# Point mutations in a nanobody against a bacterial UPF0033 domain-containing protein

Target, a bacterial UPF0033 domain-containing protein: MTPDGTPDVTPDLELDCRGMLCPMPVIELARRIGDVGVGALVAVVTADPAARVDVPAWCRMRGQEYVGEDAAGDGQPRHLVRRSA

Starting nanobody, numbered sequentially along the chain: QVQLVESGGGLVQPGGSLRLSCVASGFTFSSAGYSRVGWFRQAPGKEREGLSLIRLDSSGITSYSDSVKGRFTISRDNAKNTVYLQMNSLKPEDTAVYYCVAALLEGGEYAMYWGQGTQVTVSS

In silico complex, binder last:
């Protein structure tokens, strides 16, 4: 993240899950990951702390790459996933 | 066959309390791992709103929406395969149909199951 709160990476798709309770952000991720091609970066924006467990677990189960966590432009937690399959 | 059956809805005065119950069949809480059960609601003319979910592993991690945090408490009884919603300090804006939901983790994907809903009306 840059000093002004701008994210260090620009995802190919950013999913706004701010109002969702886990596992709803993961369900949205599963629904939308097919909208991008293999190798593309998908971001999931959610404040629910359970996502720190749920998103990586989903990636392992579905053969996707969990890249890491950063922050969206408004400072909300953002989980980064690369479509691998 | 997964089924979720809610009970405990009704008419209550503002400031009152109500406890919803949801009995699940077709799966067992104690062996459901990262699956969740919990509650959504839908008021007339509004979108469905997630209220609270509890993860069915030993951690029992809970989530609450900001609209009910501090007033509503989710709990479960694994022996009865039942999830509860204790609703305190009820307000007229809590009037809605309350749905029991299960997000079951099956083959690496979540499948959503919904109960039929139970009406809660908060009115003088």
């Amino acid at each position: 993240m840059t000093p002004d709160g701008t994210p260090d990476v620009t995802p190919d798709l950013e999913l706004d899950c701010r109002g969702m309770l886990c596992p709803m952000p993961v369900i949205e991720l599963a629904r939308r990951i097919g909208d991008v091609g293999v190798g593309a970066l998908v971001a999931v924006v959610t404040a629910d702390p359970a996502a720190r467990v749920d998103v990586p677990a989903w990636c392992r189960m579905r053969g996707q790459e969990y890249v890491g966590e950063d922050a969206a432009g408004d400072g909300q937690p953002r989980h980064l996933v690369r479509r691998s399959a | 066959q997964v089924q979720l059956v809610e009970s405990g809805g009704g008419l209550v005065q503002p400031g009152g309390s109500l406890r919803l119950s949801c009995v699940a069949s077709g799966f067992t809480f104690s062996s459901a791992g990262y699956s969740r059960v919990g509650w959504f609601r839908q008021a007339p003319g509004k979108e469905r709103e997630g209220l609270s979910l509890i993860r069915l592993d030993s951690s029992g991690i809970t989530s609450y929406s900001d609209s009910v945090k501090g007033r509503f408490t989710i709990s479960r009884d694994n022996a009865k395969n039942t999830v509860y919603l204790q609703m305190n300090s009820l307000k007229p804006e809590d009037t809605a149909v309350y749905y029991c939901v299960a997000a079951l983790l099956e083959g690496g994907e979540y499948a959503m199951y919904w109960g039929q809903g139970t009406q809660v009306t908060v009115s003088s």

All structures and binding outcomes here come from computation rather than experiment.

## 1. Y to N at position 34

Mutating Y to N at position 34 seems, in the model, to diminish affinity. In the starting nanobody, which is the first template, Y34 of CDR1 rests against target helix residues V53 and A57. The N34 design cannot be placed reliably on the target, perhaps because a small amide cannot cover this nonpolar patch. The template is unchanged.

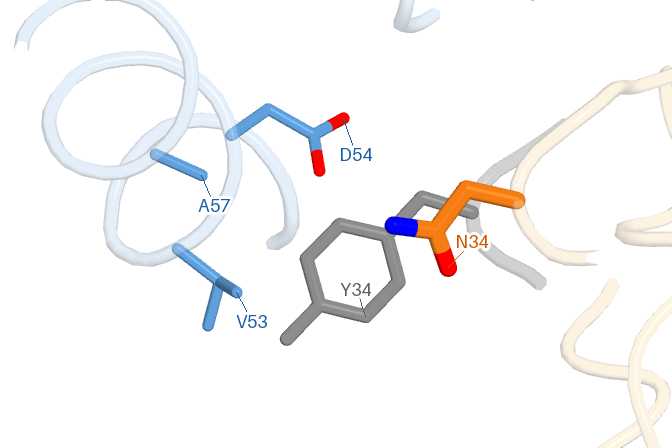
Y (gray) to N (orange) at binder position 34, with target V53, D54 and A57 in blue. Dashes in these pictures mark polar contacts in a single prediction; the text follows the consensus of the predictions, so the two can differ.

## 2. G to Y at position 107

The predicted effect of G to Y at position 107 on binding is neutral. G107, in CDR3, forms a backbone hydrogen bond with target R62, whereas Y107 only grazes that residue. The bond may therefore contribute little, and the template keeps glycine.

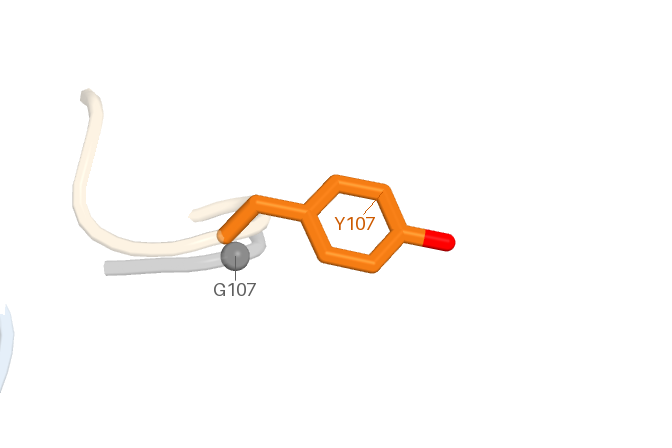
G to Y at position 107, with no target residue near enough to draw.

## 3. G to T at position 33

With G to T at position 33, the computed affinity for the target rises. Neither residue at this CDR1 position makes lasting contact with the target. However, neighbouring Y34 now also packs against target M61, while binder E109 stops packing against target R62. Threonine is less flexible than glycine and may steady the loop. This design becomes the template.

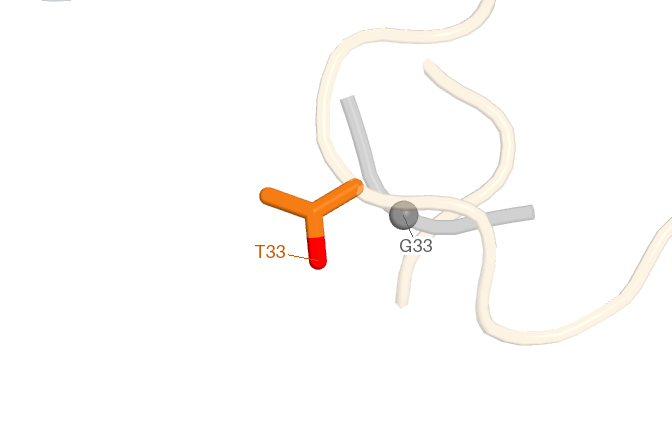
G to T at position 33, with no target residue within drawing range.

## 4. L to G at position 105

Relative to the template, the design with L to G at position 105 is expected to bind far worse. L105 of CDR3 lies against target M61, a pairing of two hydrophobic side chains. Glycine has no side chain to offer, which may explain why no dependable binding mode emerges. Leucine stays.

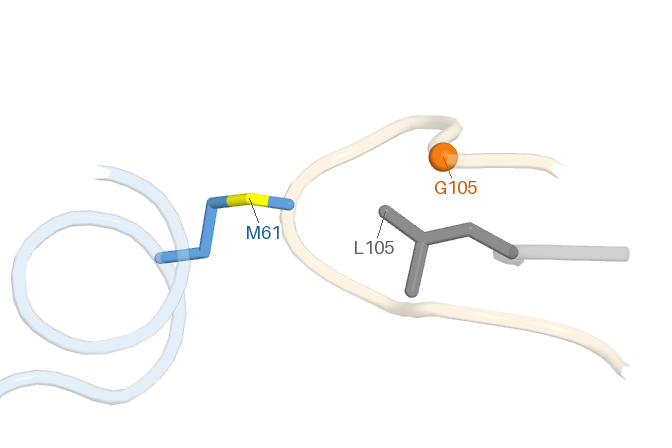
L to G at position 105, beside target M61.

## 5. Y to P at position 34

Versus the template, the design with Y to P at position 34 binds worse in the prediction. Y34 spans target V53, A57 and M61, but proline merely brushes target D54. Its compact ring probably cannot reach along the helix, and it also constrains the loop backbone. The mutation is dropped.

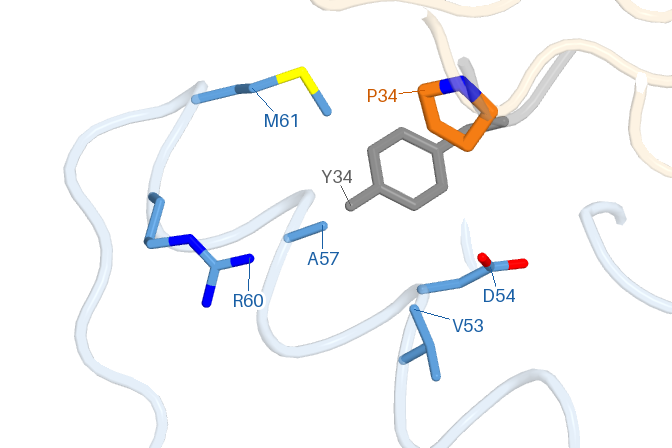
Y to P at position 34, with target V53, D54, A57, R60 and M61.

## 6. R to N at position 55

On mutation of R to N at position 55, predicted binding suffers severely. R55 of CDR2 forms a salt bridge with target D54 in the starting nanobody, although in this template it only skims target V53 and D54. With asparagine, the model finds no convincing complex. Such light contacts hardly explain the size of the loss, but arginine's reach and charge may matter near the acidic D54. R55 is retained.

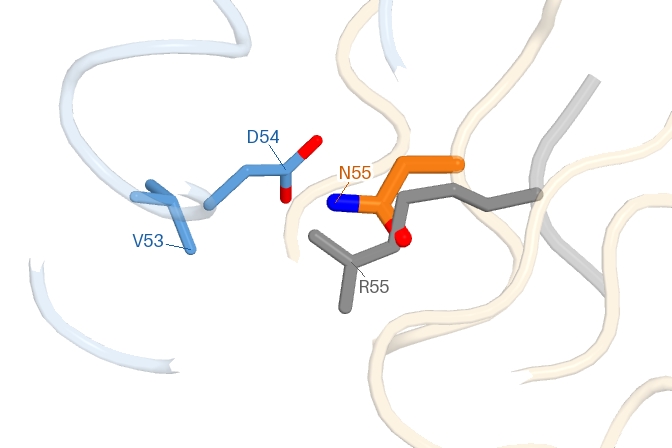
R to N at position 55, with target V53 and D54.

## 7. Y to R at position 34

Mutating Y to R at position 34 seems to diminish computed affinity greatly. Arginine loses the packing against target V53, A57 and M61 and finds no stable partner, presumably because a charged group suits this nonpolar surface poorly. Binder E109 regains its packing against target R62, without rescuing the design. The template keeps Y34.

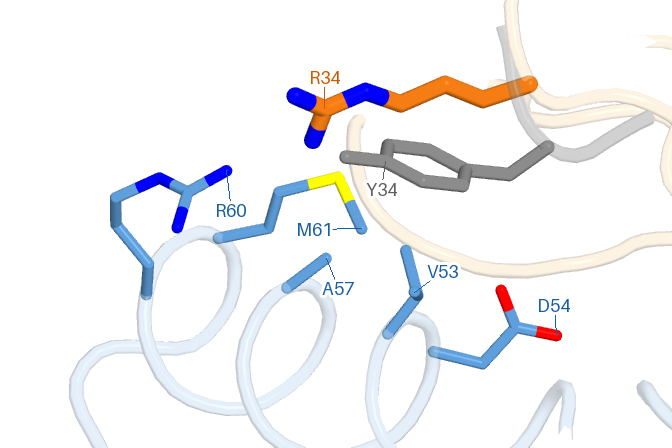
Y to R at position 34, with target V53, D54, A57, R60 and M61.

## 8. R to Q at position 36

The modelled effect of R to Q at position 36 on binding is strongly negative. R36 of CDR1 lies against target loop residues C22 and P23 and forms a salt bridge with target D54. The glutamine design has no reliable bound arrangement. The shorter side chain may be unable to engage loop and helix together, and it is not carried forward.

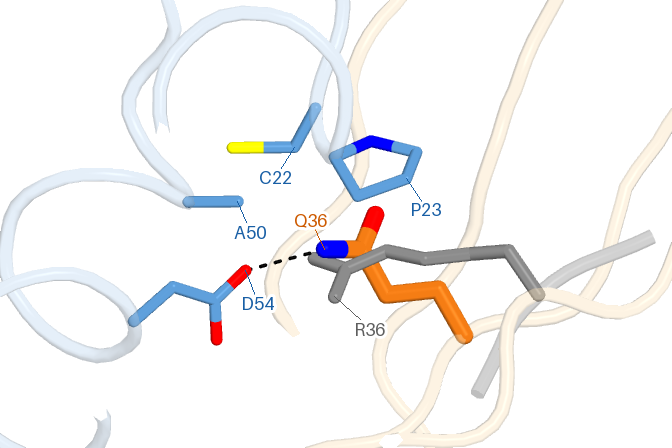
R to Q at position 36, with target C22, P23, A50 and D54.

## 9. R to N at position 36

With R to N at position 36, predicted affinity falls steeply. Arginine's contacts with target C22, P23 and D54 again give way to an uncertain placement of the binder. Asparagine is shorter still than glutamine, so the result is consistent with a need for bulk and reach. The template stands.

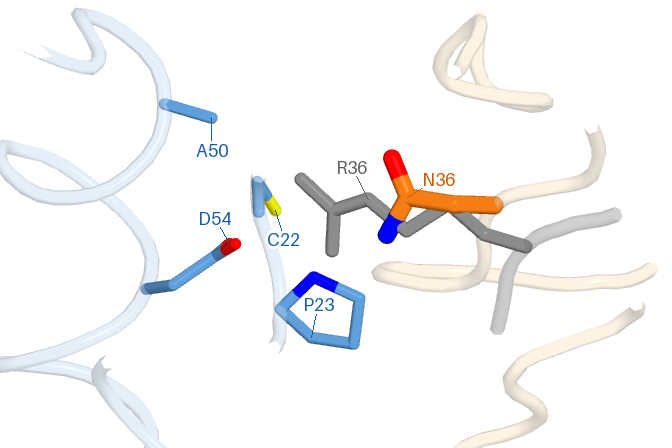
R to N at position 36, with target C22, P23, A50 and D54.

## 10. R to Y at position 36

Relative to the template, the design with R to Y at position 36 is predicted to bind better. Tyrosine preserves the packing against target C22 and P23, and replaces the salt bridge to target D54 with packing and a hydrogen bond. A large side chain with a donor at its tip thus appears to suffice without a positive charge.

Elsewhere, binder R55 gains a hydrogen bond to the backbone of target A50 and packs against target V53, while binder I61 settles onto target P49. This design, carrying T33 and Y36, becomes the template.

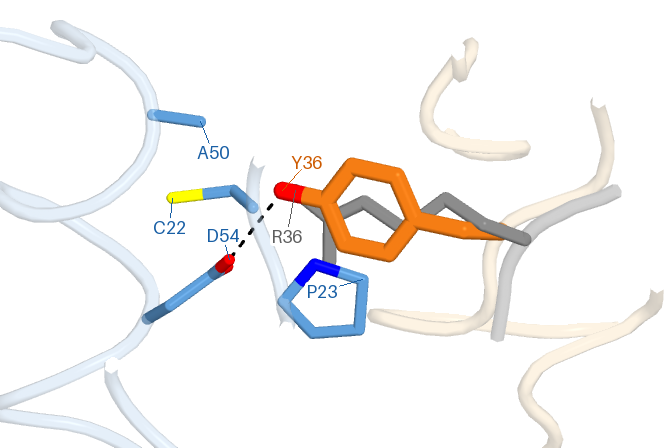
R to Y at position 36, with target C22, P23, A50 and D54.

## 11. R to M at position 55

Versus the template, the design with R to M at position 55 binds worse in the model. Methionine packs against target A50 and V53 but cannot reproduce arginine's hydrogen bond to the A50 backbone or its salt bridge with target D54. Binder Y34 gains a hydrogen bond to target R60, and binder Y36 shifts its packing from D54 to A50. A long nonpolar chain apparently does only part of arginine's job, and R55 stays.

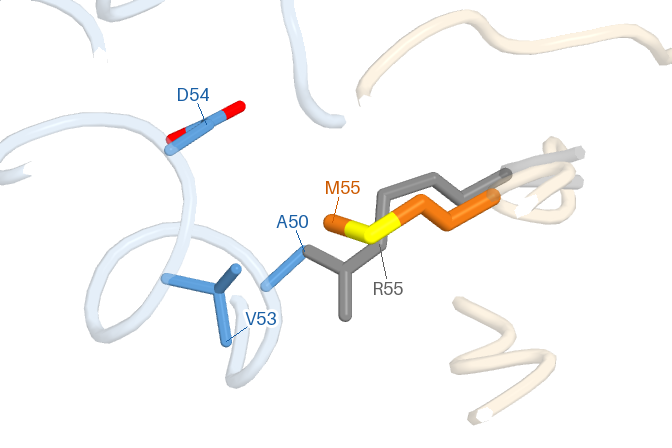
R to M at position 55, with target A50, V53 and D54.

## 12. L to F at position 105

On mutation of L to F at position 105, computed binding suffers. Phenylalanine still meets target M61, and binder E109 gains packing against target R62. However, binder R55 loses its hydrogen bond to target A50, and binder I61 no longer packs against target P49. The larger ring may shift the binder enough to loosen CDR2. The template keeps leucine.

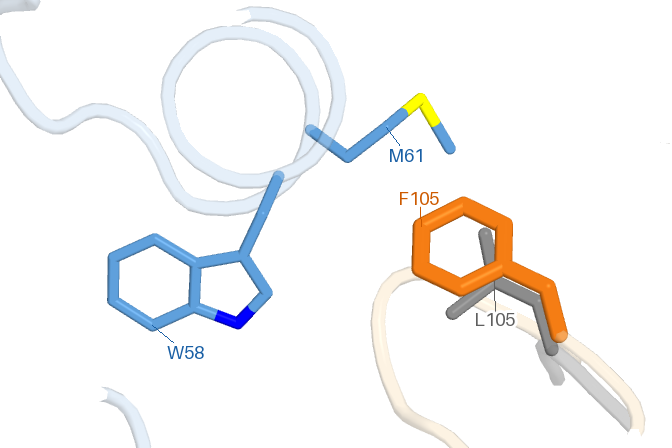
L to F at position 105, with target W58 and M61.

## 13. Y to F at position 34

Mutating Y to F at position 34 seems to diminish predicted affinity sharply. The ring still packs against target A57 and M61 but no longer against V53, and binder R55 loses its hydrogen bond to target A50. The hydroxyl may help seat the ring, though it has no steady hydrogen bond to the target in the template, so the contacts only partly explain so large an effect. Y34 remains.

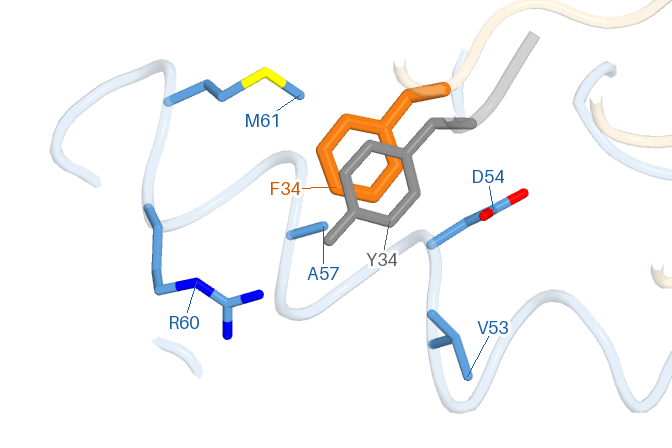
Y to F at position 34, with target V53, D54, A57, R60 and M61.

## 14. A to V at position 103

The computed effect of A to V at position 103 on binding is negative. A103 of CDR3 sits against target P23, and valine also reaches target M24. Yet the hydrogen bonds from binder R55 to target A50 and from the binder G108 backbone to target W58 disappear, as does the packing of binder I61 against target P49. The branched side chain may act as a wedge in a tight space. Alanine is kept.

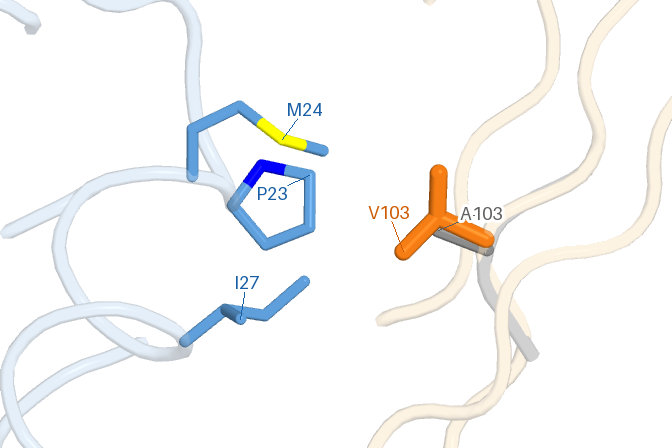
A to V at position 103, with target P23, M24 and I27.

## 15. A to L at position 32

With A to L at position 32, modelled affinity rises. Neither side chain at this CDR1 position touches the target consistently, and the rest of the interface shows no change, so the contacts do not explain the gain. L32 joins T33 and Y36 in the template.

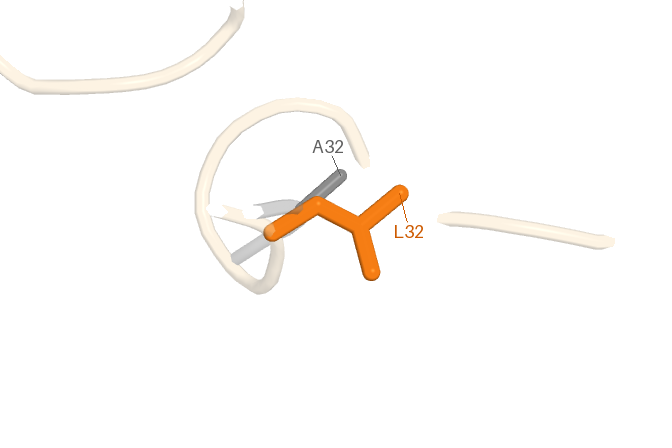
A to L at position 32, with no target residue close enough to show.

## 16. R to G at position 55

Relative to the template, the design with R to G at position 55 is expected to bind much worse. Glycine gives up arginine's interactions with target A50, V53 and D54. Binder I61 also loses its packing against target P49, and binder S63 its hydrogen bond to target D48, which suggests that R55 anchors this whole side of the interface. The mutation is discarded.

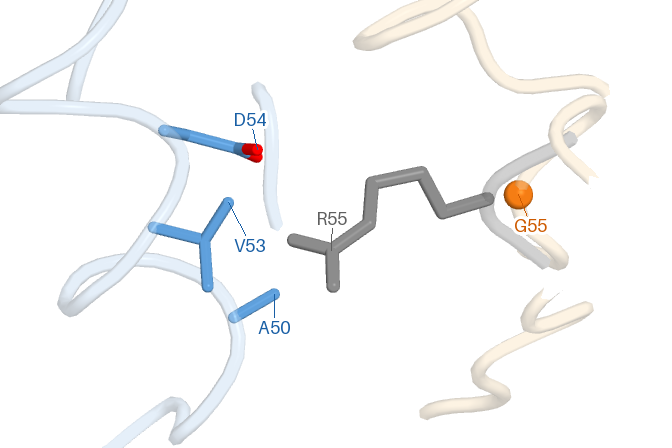
R to G at position 55, with target A50, V53 and D54.

## 17. L to I at position 53

Versus the template, the design with L to I at position 53 is predicted to bind far worse. Both isomers pack against target L21 from CDR2. With isoleucine, however, binder R55 loses its hydrogen bond to target A50, and binder I61 and M112 lose their packing against target P49 and M24, respectively. Branching closer to the backbone may alter how the binder sits. Leucine is retained.

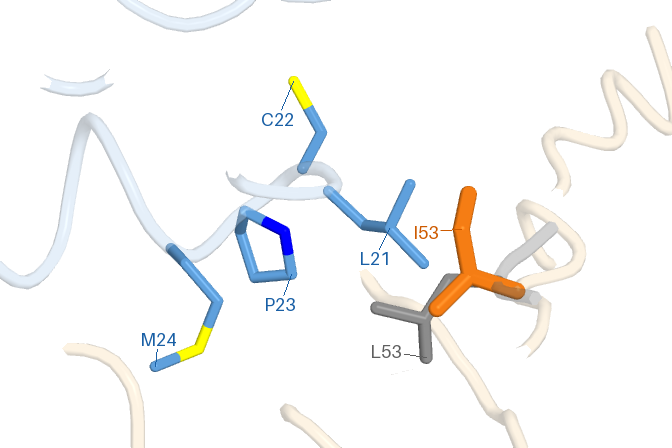
L to I at position 53, with target L21, C22, P23 and M24.

## Final design and target preferences

The best design overall is design 15, which combines A to L at position 32, G to T at position 33 and R to Y at position 36. It is predicted to bind far better than the starting nanobody, and its interface is modelled with confidence.

Final sequence: QVQLVESGGGLVQPGGSLRLSCVASGFTFSSLTYSYVGWFRQAPGKEREGLSLIRLDSSGITSYSDSVKGRFTISRDNAKNTVYLQMNSLKPEDTAVYYCVAALLEGGEYAMYWGQGTQVTVSS

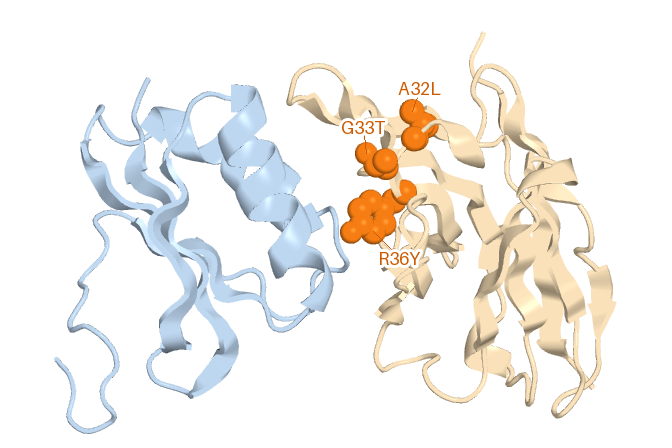
The final complex, with the target pale blue, the binder pale orange and side chains that differ from the start as orange spheres.

The predictions favor a binder that covers the target's nonpolar surfaces while supplying polar partners for target D54. Tyrosine at binder position 36 links D54 to target C22 and P23, and arginine at 55 pairs with D54 while engaging target A50 and V53. Tyrosine at 34, hydroxyl included, suits target V53, A57 and M61.

The hydrophobic contacts appear to need a close fit: leucine at 53 against target L21, alanine at 103 against target P23 and leucine at 105 against target M61. Binder F40, Y110 and M112 cover target P23, M24, V26 and I27 between them, and binder I61, S63 and G108 complete the interface, although these positions are not varied. Leucine at 32 and threonine at 33 are favored without steady target contact.

The predictions argue against short amides at 36, against N, P, R or F at 34, and against giving up arginine's reach and charge at 55. They also disfavor glycine or phenylalanine at 105, and branching near the backbone at 53 or 103, even where the local contact survives.